Designing a minibinder against 4-hydroxybenzoyl-CoA thioesterase

This site on 4-hydroxybenzoyl-CoA thioesterase, from Alphaproteobacteria, poses a mixed chemical problem: a strand edge offers backbone hydrogen bonds, while beside it aromatic and aliphatic side chains lie among charged ones. The starting 63-residue binder meets it with a strand, a loop and a helix. All structures and binding changes here are predictions, not measurements.

Target sequence: MPFTLTLPVRFADVDPAGIVFYPRYFEMLNALVEDWFASLGFPFKLIHMEGKMGVPTVRLEVDFIAPSELGESLDLSLEITKLGKSSCQLAIDFACEGQVRLKALVVLVCMDLGARQSMPWPESLREGMHAYLA

Starting binder: MIIKDDFLEIEVSPRKVKKDGKEYYRHSITIEPPENAFLNLKELIRKLSKYLYEIYHELRPLR

Backbone model:
Amino acid sequence: MPFTLTLPVRFADVDPAGIVFYPRYFEMLNALVEDWFASLGFPFKLIHMEGKMGVPTVRLEVDFIAPSELGESLDLSLEITKLGKSSCQLAIDFACEGQVRLKALVVLVCMDLGARQSMPWPESLREGMHAYLA
Amino acid sequence: MIIKDDFLEIEVSPRKVKKDGKEYYRHSITIEPPENAFLNLKELIRKLSKYLYEIYHELRPLR
């Protein structure tokens, strides 16, 4: 089952033609990833800002498939396509009324910020991640 | 288009795709920071703002 989030396209998200200005898609993408981690019991305030565990992005691919317009609702979905000991690969779609507008691939690494080295996903987090394997 | 700096290599590529017998262009962005950069997704997005105009003009079919 994918993790999902629905976001409206707001006036602040669009250029003068009413088309989503691309950096707004990246902000939505980040919101989805942060909300996903929070749903697993690992909100970013707890893991990143306290200097204990980081989740660096080591690869980001974004395919811009079709424009999105002011007033539309975007259905974001996230699934894991690869789950490693210290890494995971996410496949993310933005769709509107079933039409894909953007596809993203995100590769994350679990990092011990104190040791500045990768670390295994905490067991409870890894267990929660399994529910999102495609 | 390829942009490189100390933290990022960004590739913005047009792709020709075929659907229902018609040809379309879409664009892909690929970003691959080194692992020692320790950038979460939000920090990565902030660094992309340095190249806002370059990327914006490259994405013209889907703006």
């Amino acid at each position: 089952m994918p993790f999902t989030l629905t976001l409206p396209v707001r006036f602040a998200d669009v250029d003068p033609a009413g088309i989503v200005f691309y950096p707004r898609y990246f902000e939505m993408l980040n919101a989805l990833v942060e909300d996903w981690f929070a749903s697993l019991g690992f909100p970013f305030k707890l893991i990143h800002m306290e200097g204990k565990m980081g989740v660096p992005t080591v690869r980001l691919e974004v395919d811009f498939i079709a424009p999105s317009e002011l007033g539309e609702s975007l259905d974001l979905s996230l699934e894991i396509t690869k789950l490693g000991k210290s890494s995971c690969q996410l496949a993310i779609d933005f769709a509107c009324e079933g039409q894909v507008r953007l596809k993203a691939l995100v590769v994350l690494v679990c990092m011990d910020l104190g040791a500045r080295q990768s670390m295994p996903w905490p067991e409870s987090l890894r267990e929660g991640m399994h529910a999102y394997l495609a | 288009m390829i942009i490189k700096d100390d933290f990022l290599e960004i590739e913005v590529s047009p792709r020709k795709v075929k659907k229902d017998g018609k040809e379309y262009y879409r664009h892909s962005i690929t970003i691959e920071p080194p692992e020692n950069a320790f950038l979460n997704l939000k920090e990565l997005i902030r660094k992309l703002s340095k190249y806002l105009y370059e990327i914006y003009h490259e994405l013209r079919p889907l703006r």

Each mutant is made from, and compared with, the best design so far.

Does L41I+L44A compromise predicted binding? Yes, severely. In the starting binder's helix, Leu41 packs against target Leu29, Asn30 and Val33, and Leu44 against target Thr57 and Leu60. The mutant cannot be placed reliably on the target. Branching one side chain near the backbone while shortening the other may spoil this fit.

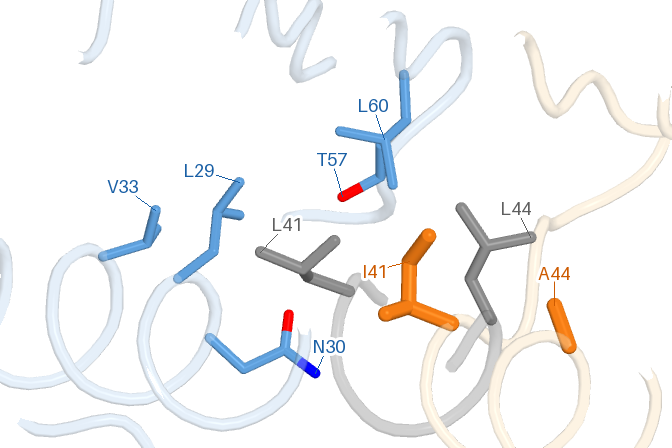
L41I+L44A near target Leu29, Asn30, Val33, Thr57 and Leu60, with old side chains gray, new ones orange and target residues blue. Here and below, any dashes link polar atoms that lie close in one sampled model; the description keeps to bonds found in a majority of the models.

If L39I+L62K were built, would it outbind the starting design? Probably not; it is predicted to fall short. Binder loop residue 39 keeps its backbone hydrogen bond to target Thr57, and position 62 loses only a glancing touch on target Ile65. Elsewhere contacts shuffle, with binder Ile29 and Leu48 leaving target Phe26, perhaps a costlier loss.

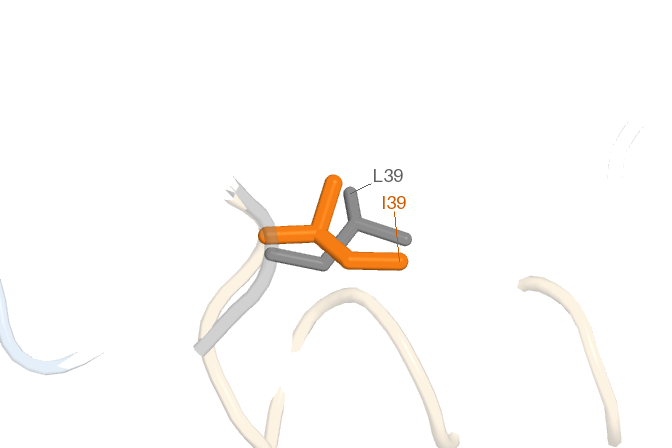
L39I, with no target residue near enough to draw.

Weaker or stronger: the binder with R15L+R26Y+L39I? Neither, by prediction. On the binder's strands, Leu15 replaces a salt bridge to target Asp63 with packing, and Tyr26 trades target Ile65 for Phe64, Ala66 and Pro67. Binder Ile39 keeps its backbone bond. The salt bridge seems dispensable, or the new packing offsets its loss.

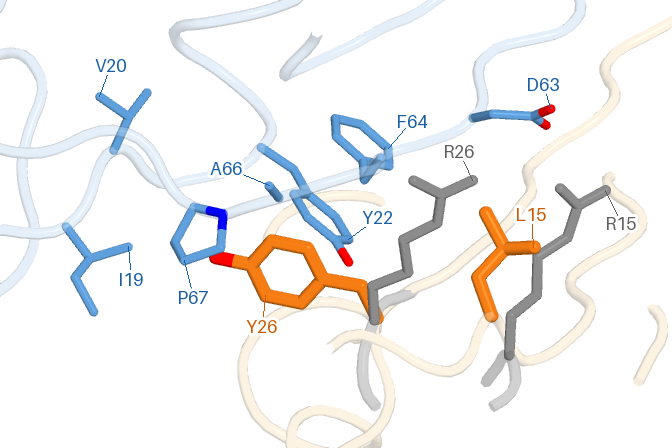
R26Y+R15L near target Asp63, Phe64, Ala66 and Pro67, with the old binder overlaid on the new pose.

Assume L52T+Y56A+L59M were introduced. Is binding predicted to drop? No, it is predicted to rise, and all three helix changes are carried forward. Binder Thr52 and Ala56 still pack against target Phe21 but no longer against Tyr22, while binder Met59 retains target Tyr22 and Phe64. Binder Ile29 now reaches target Tyr22, and binder Arg63 pairs with target Asp15. Smaller side chains may let the helix settle against the rings, though no single change can be credited.

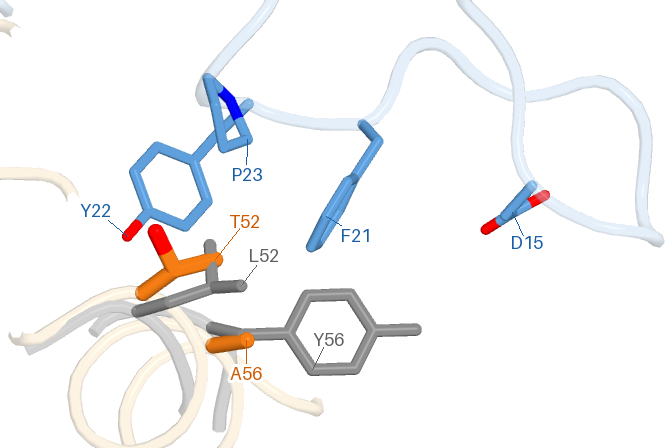
L52T+Y56A near target Asp15, Phe21, Tyr22 and Pro23.

Does I31Q+F38Y+N40Q compromise binding? Yes, heavily, in the model. Binder Ile31 both packs against target Leu60 and pairs with its backbone; Gln31 bonds to target Thr57 and Val58 instead. Binder Tyr38 only grazes target Pro56, Met111 and Arg116, where phenylalanine packed, while Gln40 keeps a bond to target His48. The pose shifts, plausibly because a polar side chain at 31 upsets the strand pairing.

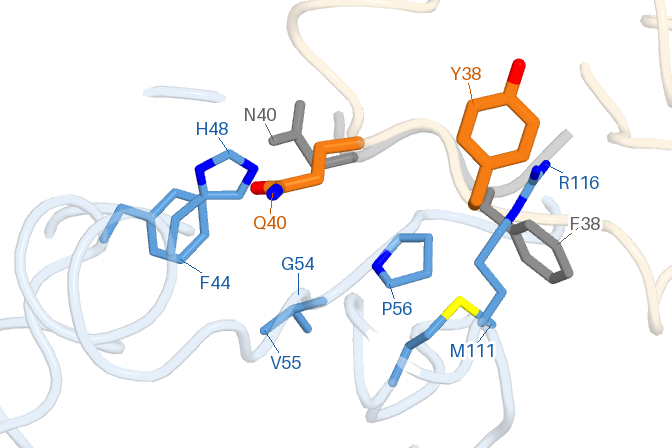
N40Q+F38Y near target His48, Val55, Pro56, Met111 and Arg116.

Would T30V+T52S beat the best design so far? Probably not; weaker binding is expected. Binder Val30 packs against target Glu61 as threonine did. Binder Ser52 keeps the backbone bond to target Tyr22 but no longer packs against Phe21, suggesting that threonine's methyl group is useful, though the valine may share the blame.

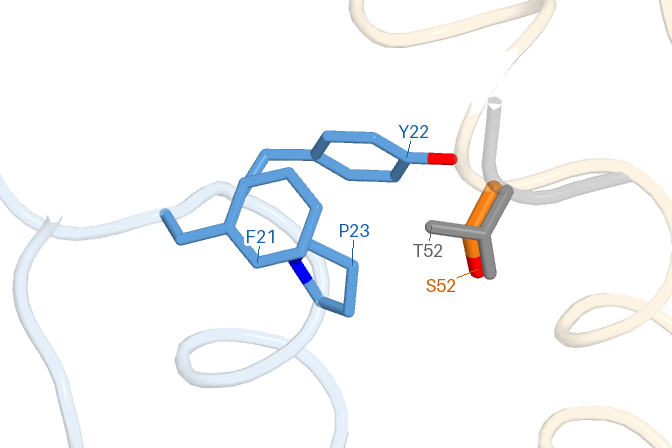
T52S near target Phe21, Tyr22 and Pro23.

Is the binder weaker or stronger with S13T+I31L+N40T? Neither, as modelled. Binder position 13 stays off the interface, and Leu31 preserves both the packing and the backbone bond with target Leu60. Binder Thr40 gives up asparagine's hydrogen bond to target His48, apparently at little cost.

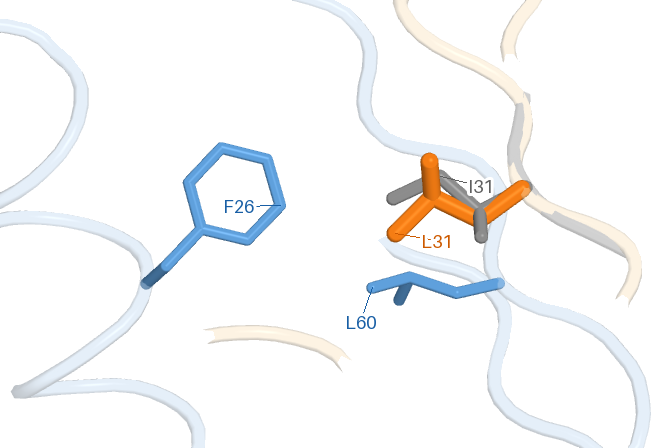
I31L near target Phe26 and Leu60.

With L44R+R63M, is binding predicted to drop? Yes, sharply. Binder Arg44 replaces packing on target Thr57 with a hydrogen bond to its backbone, and binder Met63 loses the salt bridge to target Asp15. Both substitutions at 44 come in poor mutants, which suggests a need for leucine's nonpolar bulk, although neither is tested alone.

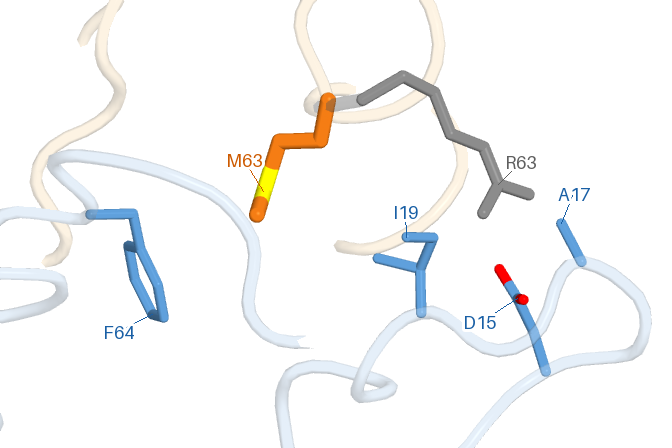
R63M near target Asp15, Ala17, Ile19 and Phe64.

Does L41I+K42Q+T52D compromise predicted binding? Yes, badly, and no dependable pose emerges. The changes affect binder Leu41's packing on target Leu29, Asn30 and Val33, binder Lys42's backbone bond to target Asn30, and binder Thr52's seat against target Phe21. Both mutants carrying L41I lose their pose, making it a suspect, but an aspartate beside an aromatic ring could also hurt.

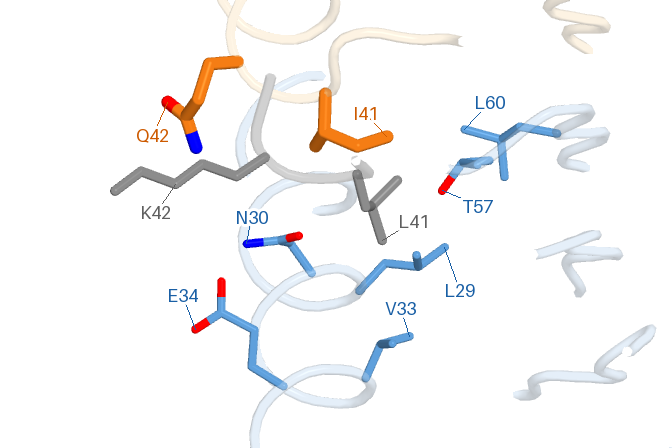
L41I+K42Q near target Leu29, Asn30, Val33 and Glu34.

If built, would Y51R+M59T outbind the best design so far? Probably not; it is predicted to fall far short. Binder position 51 only brushes target Tyr22 with either residue. Binder Met59 packs against target Tyr22 and Phe64, whereas Thr59 hardly reaches even the tyrosine. Leucine and methionine both span these rings, so threonine is probably too short.

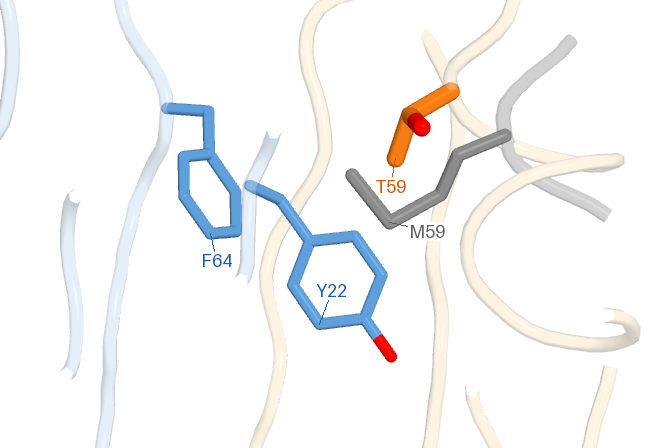
M59T near target Tyr22 and Phe64.

Weaker or stronger: the binder with I29N+F38W+T52V? Much weaker, by prediction. Binder Asn29 keeps its strand pairing and hydrogen-bonds to target Tyr22, but loses Phe26. Binder Trp38 spreads onto target Val58 and Val109, leaving Arg116, and binder Val52 loses the backbone bond to target Tyr22. An amide among aromatic rings is a plausible liability, since burying it means stripping away its water.

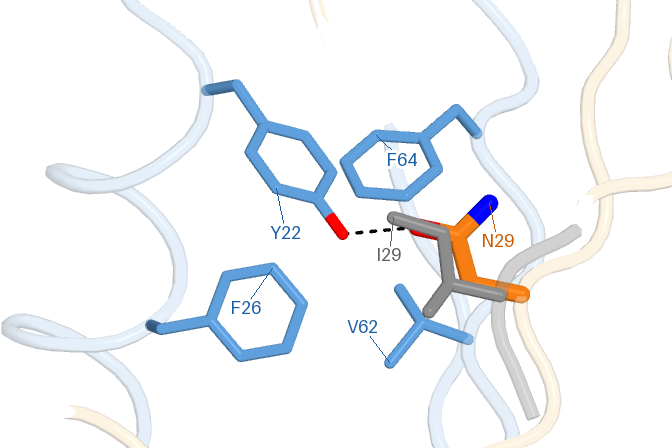
I29N near target Tyr22, Phe26, Val62 and Phe64.

Assume E35P+P61R were introduced. Is binding predicted to drop? No, it is predicted to rise, and both changes are kept. Neither binder position contacts the target steadily, before or after, and binder Arg63 even loses its salt bridge to target Asp15. The contacts do not explain the gain. Proline might stiffen the loop at 35, and removing one at 61 might ease the helix's end.

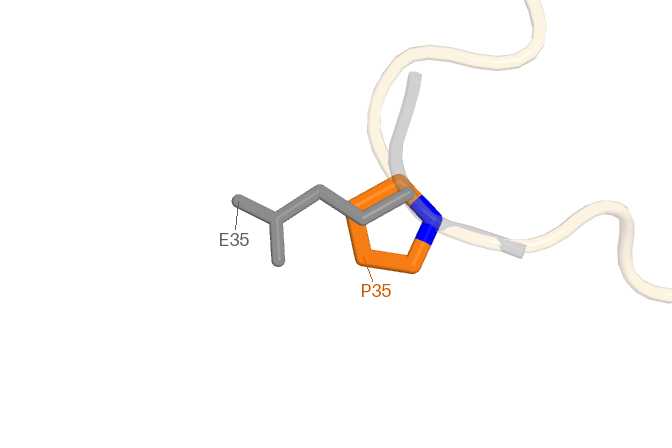
E35P, with no target residue within drawing range.

Does H27N+S28T+R63P compromise binding? Yes, according to the prediction. Binder Asn27 keeps histidine's backbone bond to target Phe64, binder Thr28 hydrogen-bonds to target Asp63 where serine packed, and binder position 63 remains without a steady contact. These contacts leave the decline unexplained.

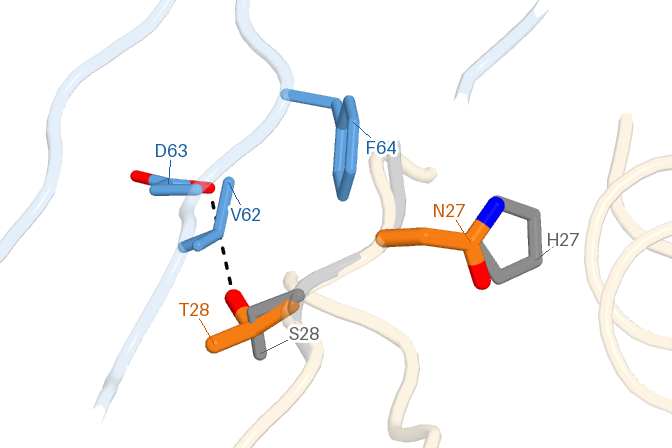
H27N+S28T near target Val62, Asp63 and Phe64.

Would K42T+I45K beat the best design so far? Probably not; far weaker binding is expected. Binder Thr42 adds hydrogen bonds to target Asn30 and Glu34. Binder Lys45 packs against target Phe26, as isoleucine did, and adds a salt bridge to Glu27. The extra polar contacts may not repay the cost of drawing a charge out of water beside that ring.

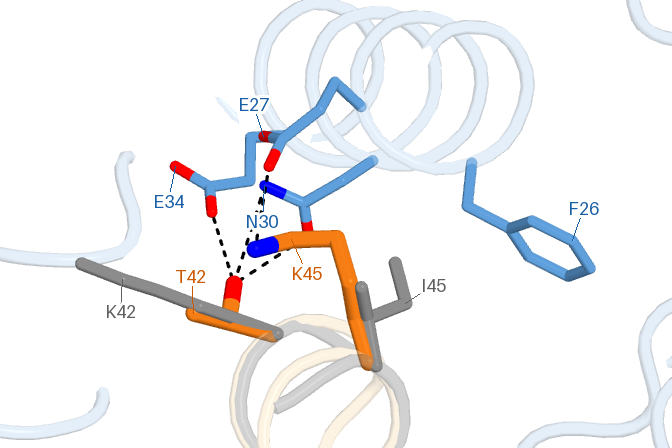
I45K+K42T near target Phe26, Glu27, Asn30 and Glu34.

Is the binder weaker or stronger with I29M+L39F+N40Q? Neither, in the model. Binder Met29 covers target Tyr22, Phe26 and Phe64 just as isoleucine does, so nonpolar reach seems to be what counts. Binder Phe39 retains the backbone bond to target Thr57. Binder Gln40 adds bonds to target His48 and Val55 without a net gain.

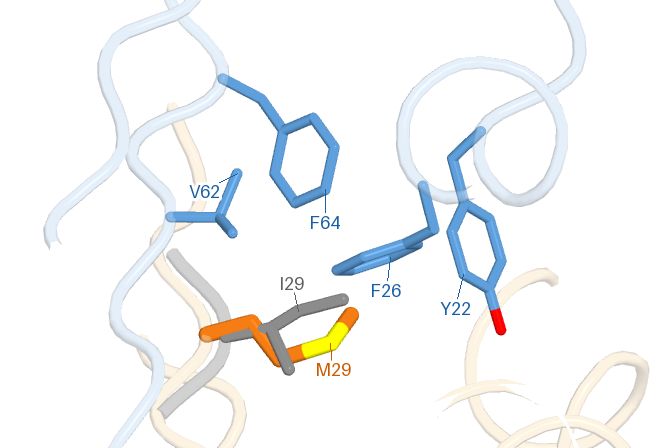
I29M near target Tyr22, Phe26, Val62 and Phe64.

With R26Y+I31V+F38M, is binding predicted to drop? No, it is predicted to stay level. Binder Tyr26 exchanges a hydrogen bond to target Ile65 for wider packing, and binder Val31 keeps both contacts with target Leu60. Binder Met38 holds target Met111 and adds Leu113 and Arg116, suggesting that a flexible nonpolar chain can stand in for phenylalanine.

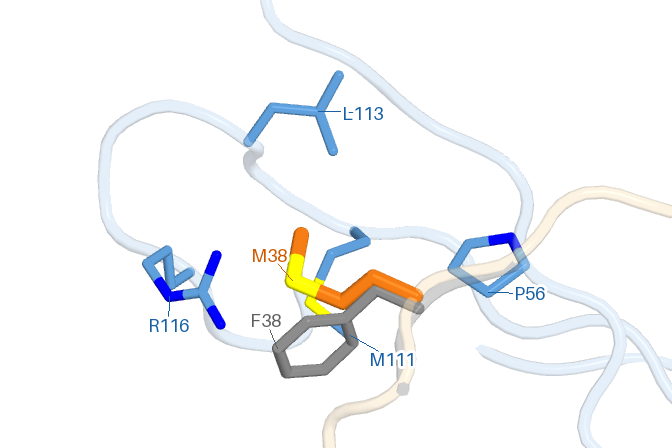
F38M near target Pro56, Met111, Leu113 and Arg116.

Does H27N+I31L compromise predicted binding? Yes, it does. Both binder residues keep their backbone bonds, to target Phe64 and Leu60 respectively, though binder Thr30 leaves target Glu61. I31L appeared earlier in a level mutant, while both H27N mutants decline, so suspicion falls on asparagine, which generally favors strands less than histidine does.

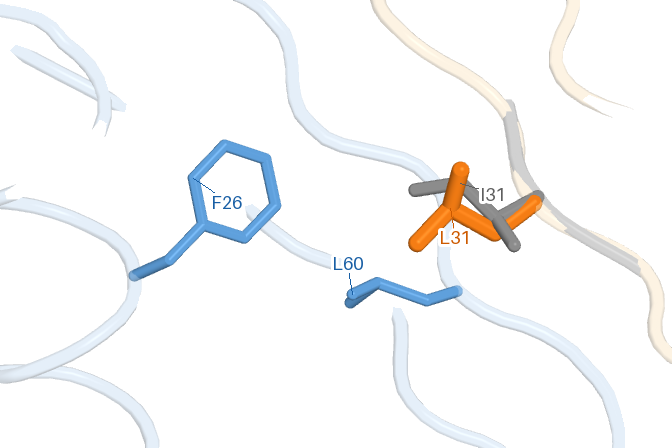
I31L beside target Phe26 and Leu60.

If built, would R26K+S28G+I31V outbind the best design so far? Probably not; it is predicted to fall short. Binder Lys26 loses arginine's hydrogen bond and packing with target Ile65, and binder Gly28 loses serine's packing on target Asp63. Binder Val31 still holds target Leu60 and was tolerated before, pointing toward the other two changes. Glycine may also loosen the strand.

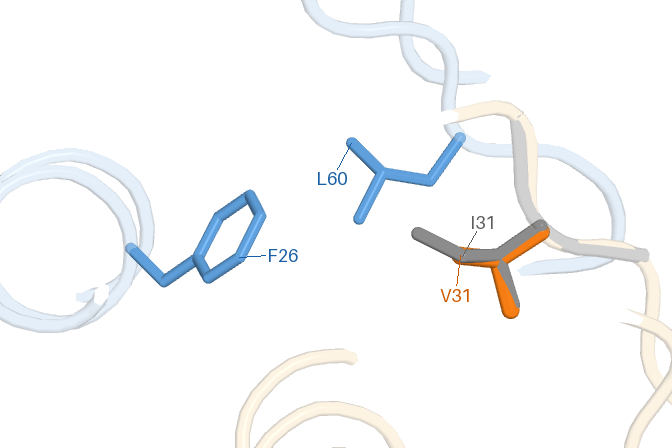
I31V near target Phe26 and Leu60.

The best design overall carries L52T+Y56A+L59M and E35P+P61R. It is predicted to bind far better than the starting binder, with a confidently modelled interface.

Final binder: MIIKDDFLEIEVSPRKVKKDGKEYYRHSITIEPPPNAFLNLKELIRKLSKYTYEIAHEMRRLR

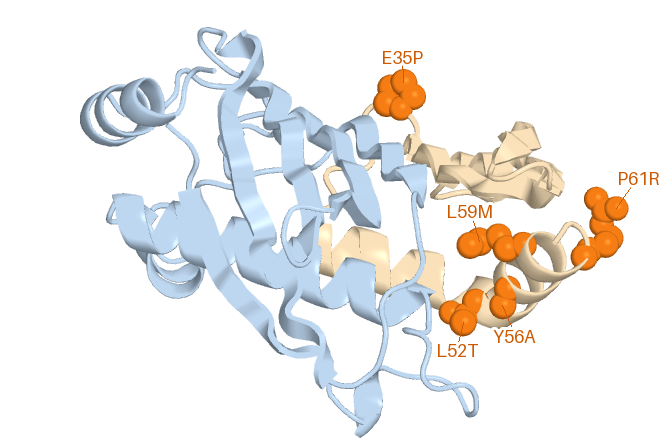
The final complex, with the target pale blue, the binder pale orange and side chains that differ from the start as orange spheres.

The predictions favor a binder whose strand pairs, through positions 27, 29 and 31, with the backbone of target Phe64, Val62 and Leu60. They prefer histidine at binder position 27, isoleucine or methionine at 29 against the target's aromatic rings, and isoleucine, leucine or valine at 31. Binder position 26 accepts arginine or tyrosine. In the binder's loop, 38 takes phenylalanine or methionine against target Met111, while 39 bonds to target Thr57 through its backbone and tolerates several nonpolar side chains.

Along the binder's helix, the predictions favor keeping Leu41 against target Leu29 and Val33, Leu44 against target Thr57, and Ile45 and Leu48 against target Phe26. They favor compact Thr52 and Ala56 beside target Phe21, with a long nonpolar residue at 59 reaching target Tyr22 and Phe64. Most changes were tested in groups, so these preferences are inferences. The modelled results argue against isoleucine at binder position 41, shortening 44 or 59, weak strand formers at 27 and 28, and polar or charged side chains at 29, 31, 44 or 45, even when they bring new hydrogen bonds or salt bridges.